Substitutions in an antibody Fv against a putative transcriptional regulator from Chromatiaceae

Target sequence (possibly a single domain of the protein): MKPTYRLVRLAEGMGRTGLGRSAFYAAISDGFLPKPVKLGRASAWPEHELDSVVAAMIRGDSPELLRDLVRRLHAERAHCGRDIAMPG

Starting Fv, with heavy chain (HC) and light chain (LC) each numbered sequentially: VH: EVQLLESGGGLVQPGGSLRLSCAASGFTFSDYAMSWVRQAPGKGLEWVSAIIGSGSKTYYADSVKGRFTISRDNSKNTLYLQMNSLRAEDTAVYYCVKDLEEDSWDDGPTLDSWGRGTTVTVSS VL: QSVLTQPPSVSEAPGQRVTIACSGSSSNLRGALISWYQQLPGKAPTLLIYYNFERASGVSDRFSGSKSGTSASLAISGLQSEDEADYYCAAPDSSTKTFVFGGGTKVTVL

All structures and binding effects described here were predicted by a model and are not experimental findings.

In step 1, when HC Asp106Tyr and LC Leu33Glu/Tyr51Arg/Ser57Asn were made, predicted recognition of the target deteriorated sharply. In the starting design, which served as the baseline, HC Asp106 only grazed target Ser22. LC Leu33 lay against target Arg21, Ser22 and Tyr25, LC Tyr51 against target Arg21 and Tyr25, and LC Ser57 hydrogen-bonded to target Arg41. The variant could not be placed reliably, so its contacts were unknown. Putting charges at two packing positions, including an arginine facing a target arginine, was a plausible cause, though no substitution was isolated.

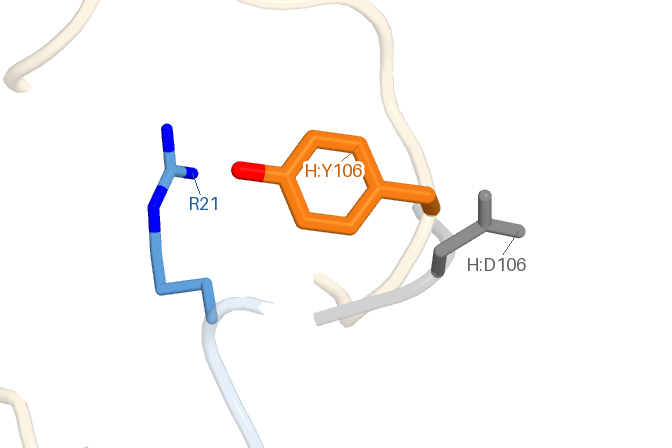
HC Asp106Tyr near target Arg21, overlaid on the baseline pose, with the old side chain gray, the new one orange and the target blue. Dashes in these pictures mark polar contacts in a single prediction; the discussion ignores those that don't recur across predictions.

Step 2 modified the binder through HC Asp106Tyr and LC Leu33Ile/Tyr51Met/Ser57Asp, and its predicted affinity fell steeply. Again no dependable pose emerged. LC positions 33 and 51 stayed hydrophobic this time, but isoleucine branches closer to the backbone than leucine, and methionine lacks the flat ring of tyrosine. The surface around target Tyr25 may have needed those particular shapes, although the other two substitutions could equally have been responsible.

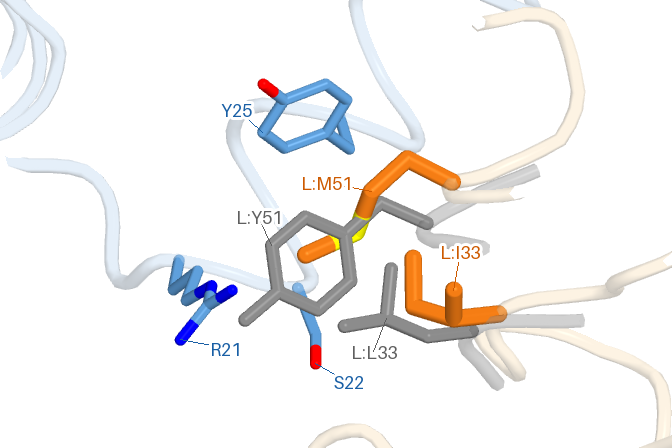
LC Leu33Ile/Tyr51Met beside target Arg21, Ser22 and Tyr25.

Step 3, HC Asp107Trp with LC Leu33Phe, made the binder stick far less tightly in the model. HC Asp107, in CDR-H3, had formed a salt bridge with target Arg21 and a hydrogen bond with target Ser22, and LC Leu33 had rested against the same residues. The variant had no trustworthy pose. Losing the carboxylate and crowding two aromatic rings onto one stretch of helix were both likely costs.

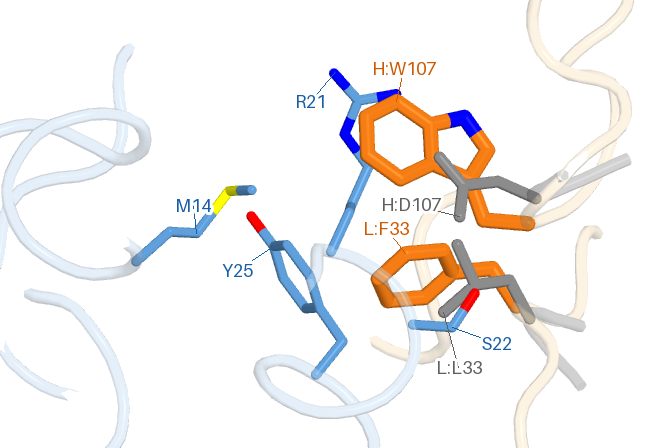
HC Asp107Trp and LC Leu33Phe overlaid on the baseline pose, with target Met14, Arg21, Ser22 and Tyr25.

Following HC Asp107His and LC Leu33Thr/Phe53Tyr/Ser57Gln in step 4, the complex showed severely impaired predicted binding. Its geometry was too uncertain to read. Histidine could not supply the negative charge that HC Asp107 had offered target Arg21, and threonine gave LC position 33 less nonpolar surface. LC Phe53, in CDR-L2, had nestled against target Tyr25, Ile28 and Pro36, a largely nonpolar patch where an added hydroxyl might have lacked a partner. These effects could not be separated.

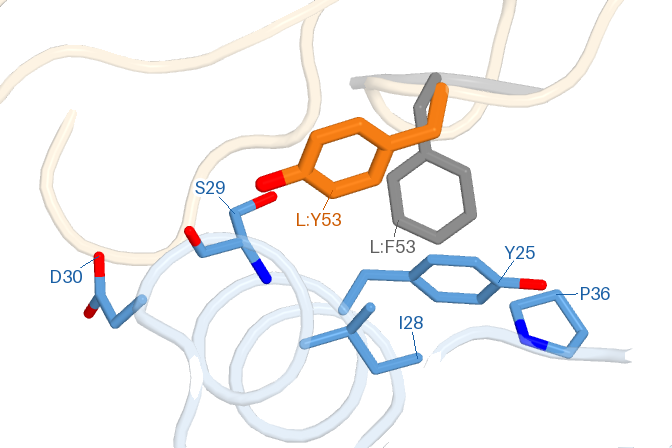
LC Phe53Tyr overlaid on the baseline pose among target Tyr25, Ile28, Ser29, Asp30 and Pro36.

For HC Glu101Tyr with LC Glu54Trp, in step 5, the model expected binding to fall a long way. HC Glu101 had paired with target Arg21. LC Glu54 had formed a salt bridge with target Lys38, hydrogen-bonded to target Tyr25 and Ser43, and leaned on Tyr25 as well. No credible arrangement was found for the variant, probably because neutral rings could not replace acids facing a basic surface. The baseline remained the starting design.

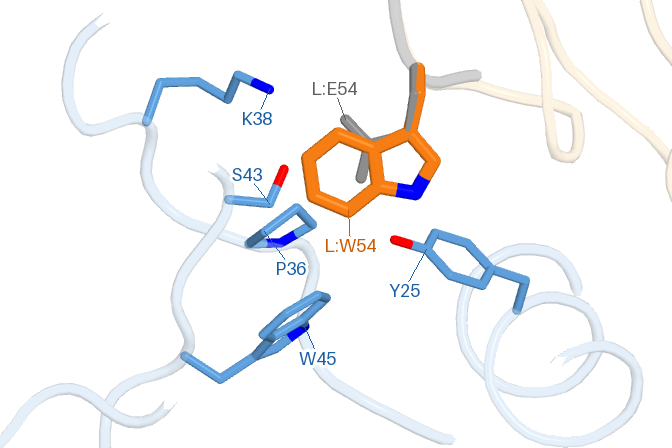
LC Glu54Trp overlaid on the baseline pose, with target Tyr25, Pro36, Lys38, Ser43 and Trp45.

When LC Arg55Phe was made in step 6, predicted recognition improved. The arginine, in CDR-L2, had made no lasting contact, whereas the phenylalanine settled against target Lys38 and Arg41. LC Ser57 let go of target Arg41, and the backbone of framework residue LC Val59 hydrogen-bonded to it instead. The gain probably came from removing a positive charge near two basic residues and giving their long side chains a ring to lie against. This variant became the baseline.

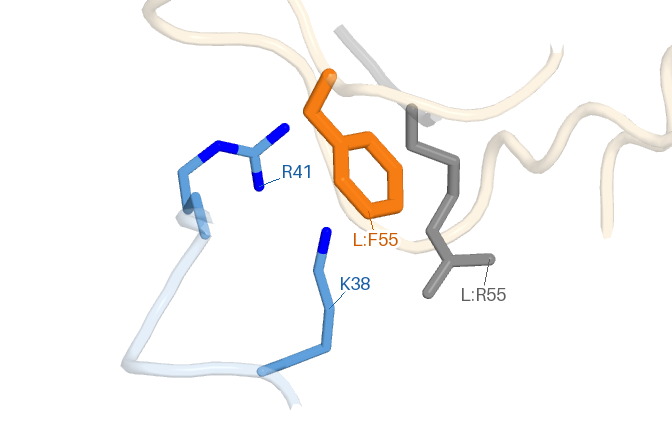
LC Arg55Phe beside target Lys38 and Arg41.

Step 7 modified the binder through LC Ser94Ala, and its predicted affinity held about steady. Neither residue at this CDR-L3 position kept contact with the target, so the hydroxyl appeared to matter little. The substitution was not retained.

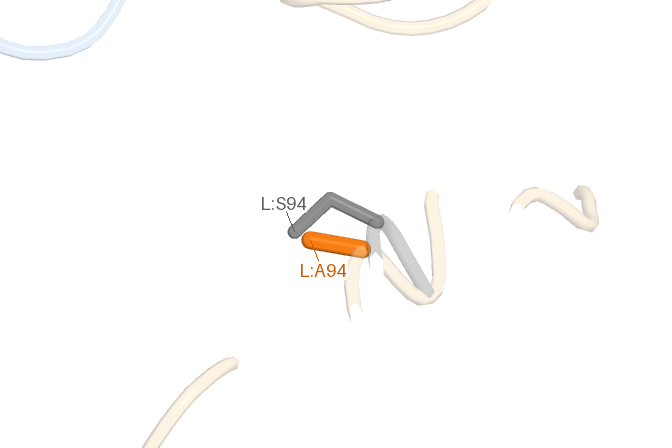
LC Ser94Ala, with no target residue close enough to be drawn.

Step 8, HC Glu101Leu/Thr110Pro with LC Arg30Phe/Phe53Ser, made the modelled binder hold the target far less tightly. HC Thr110 had made no stable contact and LC Arg30 had only brushed target Ala26. The other two substitutions removed the charge paired with target Arg21 and the ring covering target Tyr25, Ile28 and Pro36. Those were the more obvious suspects, but proline could also have distorted CDR-H3, and there was no reliable pose to inspect.

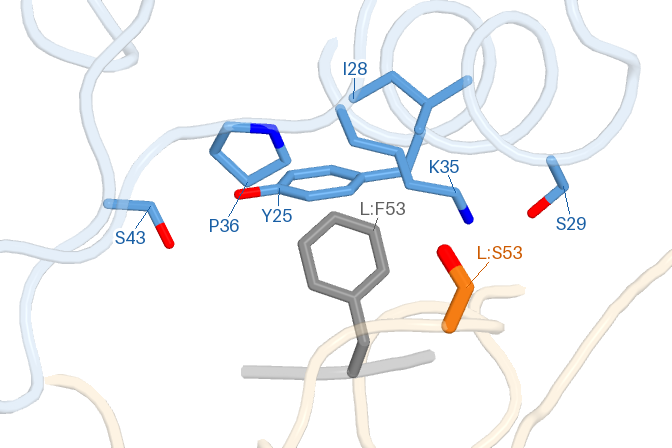
LC Phe53Ser with target Tyr25, Ile28, Ser29, Lys35, Pro36 and Ser43.

Following LC Gly31Glu/Asn52Leu in step 9, the complex showed impaired predicted binding. LC position 31 skimmed target Ser22 both before and after. LC Asn52 had hydrogen-bonded to target Ser29 in the starting design, but in this baseline it touched Tyr25 and Ser29 only lightly. Leucine pressed against target Tyr25, while LC Phe55 lost its contact with target Lys38. The new packing may have come at the expense of the fit elsewhere along CDR-L2, though the glutamate could also have contributed.

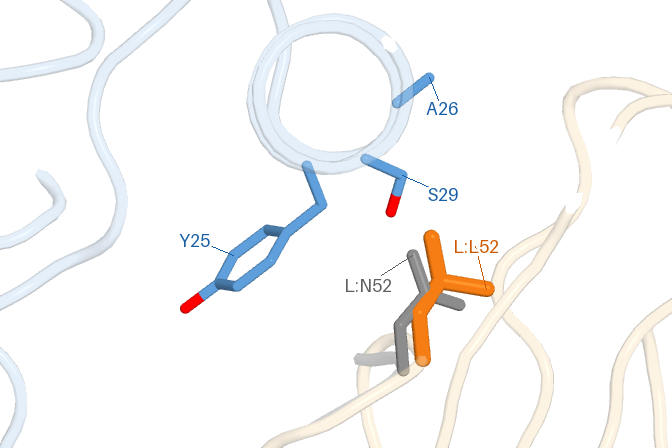
LC Asn52Leu near target Tyr25, Ala26 and Ser29.

For LC Glu54Trp alone, in step 10, the model expected a large fall in binding. As in step 5, the variant could not be positioned with confidence, but here HC Glu101 was intact, so this substitution was sufficient by itself. Tryptophan presumably could neither balance the charge of target Lys38 nor accept hydrogen bonds from target Tyr25 and Ser43, and it may have been too large for the space.

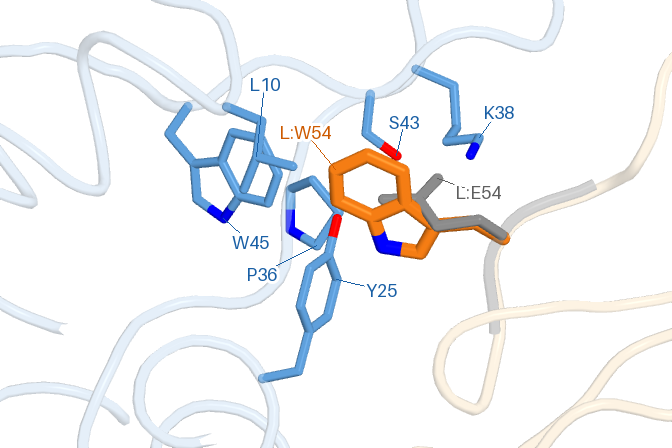
LC Glu54Trp overlaid on the baseline pose, with target Leu10, Tyr25, Pro36, Lys38, Ser43 and Trp45.

When LC Leu33Gly/Glu54Tyr was made in step 11, predicted recognition deteriorated greatly. The model settled on no convincing pose. Glycine removed the side chain that had covered target Arg21, Ser22 and Tyr25, and tyrosine, despite its hydroxyl, offered no charge to target Lys38. The result agreed with a need for an acid at LC position 54, without isolating it.

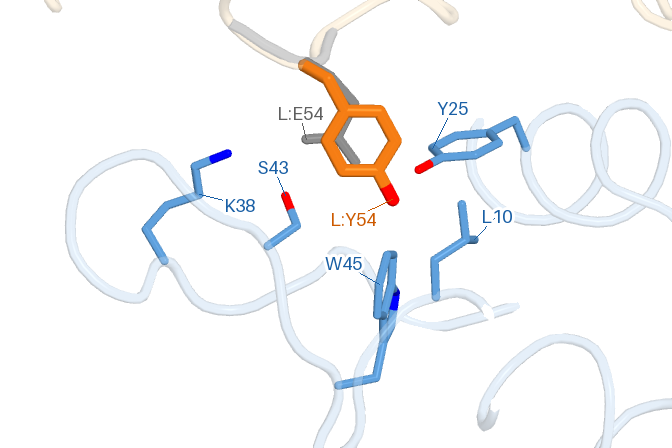
LC Glu54Tyr overlaid on the baseline pose, with target Leu10, Tyr25, Lys38, Ser43 and Trp45.

Step 12 modified the binder through LC Tyr51Ala/Phe55Ser, and its predicted affinity dropped heavily. In this baseline, LC Tyr51 hydrogen-bonded to target Arg21 besides lying against Arg21 and Tyr25. Alanine kept only the Tyr25 contact, and LC Leu33 also lost touch with target Arg21. Serine at LC position 55 gave up the packing against target Lys38 and Arg41. HC Asp107 gained packing against target Ser22 and LC Asn52 regained its hydrogen bond to target Ser29, but these apparently did not make up for the two rings.

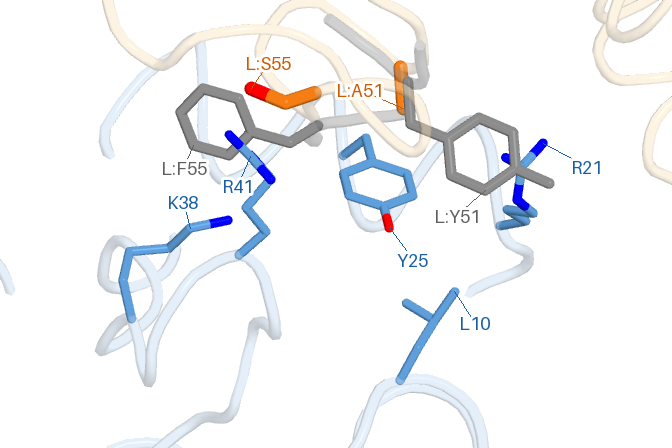
LC Tyr51Ala/Phe55Ser with target Leu10, Arg21, Tyr25, Lys38 and Arg41.

Step 13, LC Asn52Thr, made the binder stick much less tightly in the prediction. The light contacts of the asparagine with target Tyr25 and Ser29 disappeared, while LC Tyr51 gained packing against target Leu10. Such small changes did not explain so large a loss. Together with step 9, the result raised the possibility that asparagine helped to shape CDR-L2.

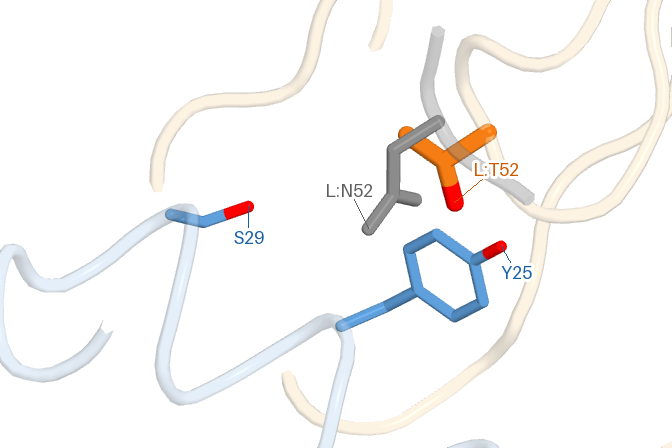
LC Asn52Thr near target Tyr25 and Ser29.

Following LC Tyr51Leu in step 14, the complex showed greatly impaired predicted binding. Leucine still lay against target Arg21 and Tyr25, but the hydrogen bond to Arg21 was gone. Hydrophobic contact alone therefore seemed insufficient. The position probably needed the ring, the hydroxyl or both, which also fitted the earlier variants carrying arginine, methionine or alanine there.

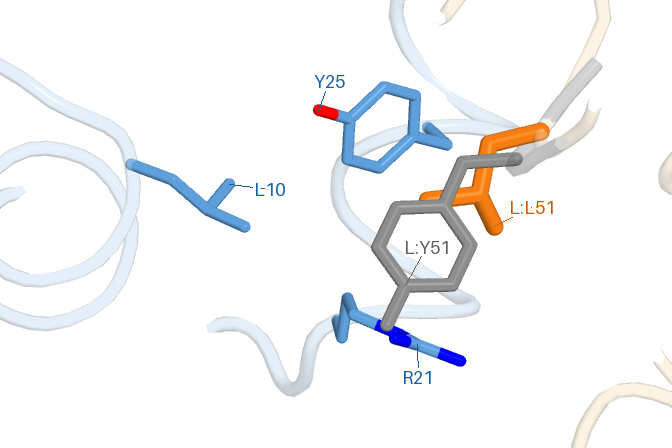
LC Tyr51Leu beside target Leu10, Arg21 and Tyr25.

For HC Ser56Asp with LC Leu29Pro/Gly31Ala/Pro92Phe, in step 15, the model expected binding to rise. HC position 56 and LC positions 29 and 92 made no persistent target contact before or after. LC Ala31 brushed target Ala26 as well as the Ser22 that glycine had reached. Next to it, LC Arg30 formed a new salt bridge with target Asp30, while HC Glu101 lost its bridge to target Arg21. Proline and alanine may have steadied CDR-L1 in a shape that presented the arginine, but no single substitution could be credited. All four entered the baseline.

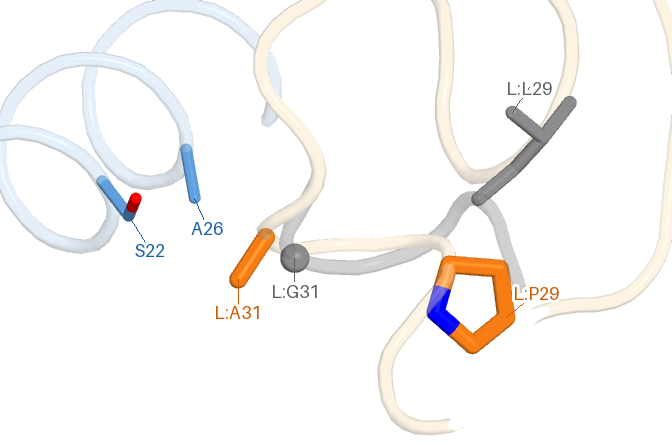
LC Leu29Pro/Gly31Ala near target Ser22 and Ala26.

When HC Asp99Ile/Ser104Asp was made in step 16, predicted recognition improved. Neither CDR-H3 position held a target contact in either form, but the neighboring contacts shifted. HC Glu101 came to rest against target Arg21, and HC Asp107 exchanged its salt bridge with Arg21 for hydrogen bonds involving the backbone of each residue. The pair probably acted indirectly, by adjusting how the loop sat around that arginine. Both were carried into the baseline.

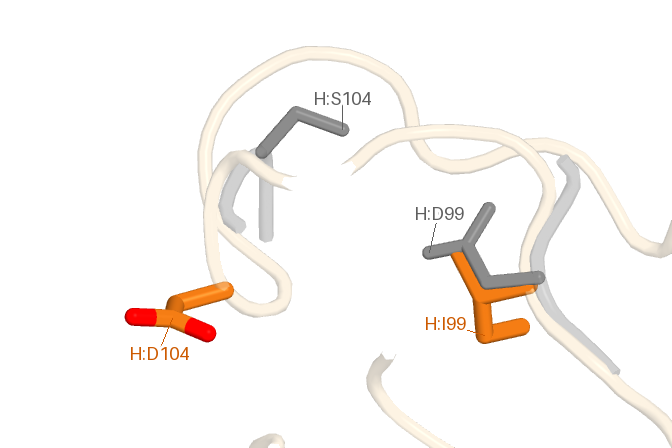
HC Asp99Ile/Ser104Asp, with the earlier binder overlaid on the new pose and no target residue close enough to be drawn.

Step 17 modified the binder through HC Ile52Thr, and its predicted affinity stayed about level. This CDR-H2 position made no sustained contact with either side chain, consistent with its lying outside the interface. The baseline was left unchanged.

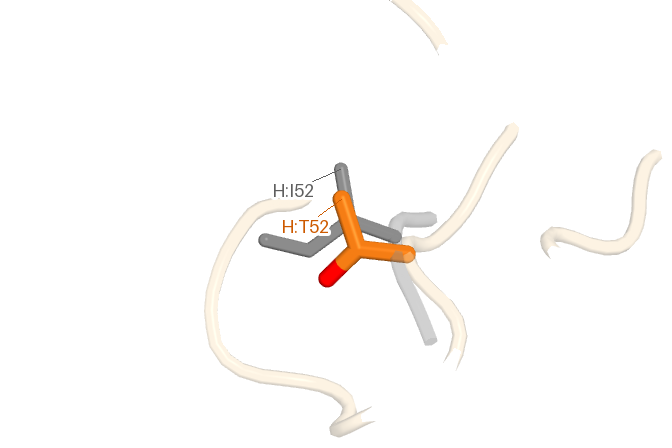
HC Ile52Thr, with no target residue close enough to be drawn.

The best design overall was the baseline from step 16, carrying HC Ser56Asp/Asp99Ile/Ser104Asp and LC Leu29Pro/Gly31Ala/Arg55Phe/Pro92Phe. It was predicted to bind far better than the starting design, and its interface was modelled with confidence.

Final sequence: VH: EVQLLESGGGLVQPGGSLRLSCAASGFTFSDYAMSWVRQAPGKGLEWVSAIIGSGDKTYYADSVKGRFTISRDNSKNTLYLQMNSLRAEDTAVYYCVKILEEDDWDDGPTLDSWGRGTTVTVSS VL: QSVLTQPPSVSEAPGQRVTIACSGSSSNPRAALISWYQQLPGKAPTLLIYYNFEFASGVSDRFSGSKSGTSASLAISGLQSEDEADYYCAAFDSSTKTFVFGGGTKVTVL

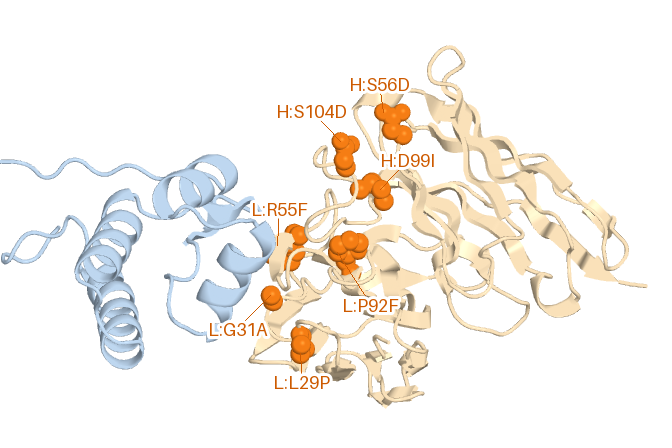
The whole final complex, with the target pale blue, the binder pale orange and the side chains that differ from the start as orange spheres.

The predictions favored a binder that met target Arg21 and Ser22 with an acidic CDR-H3. In the final model, HC Glu101 and Asp103 formed salt bridges with target Arg21, and HC Asp107 hydrogen-bonded to both target residues. Around target Tyr25, they favored well-fitted nonpolar and aromatic side chains: LC Leu33 along the helix, LC Tyr51 reaching target Leu10 and hydrogen-bonding to Arg21, and LC Phe53 covering target Ile28 and Pro36. They also favored an acid at LC position 54, serving target Tyr25, Lys38 and Ser43, and phenylalanine over arginine at LC position 55, beside target Arg41. At the edges, LC Arg30 paired with target Asp30, and the backbones of LC Val59 and Lys67 hydrogen-bonded to target Arg41 and Ser29, respectively.

The clearest changes to avoid, each predicted to be very costly alone, were tryptophan at LC position 54, leucine at LC position 51 and threonine at LC position 52. Replacing HC Glu101, HC Asp107, LC Leu33 or LC Phe53 also accompanied large predicted losses, though only in combination with other substitutions. Overall, the predictions favored keeping these central side chains and making changes at the rim of the interface or in the loops that support it.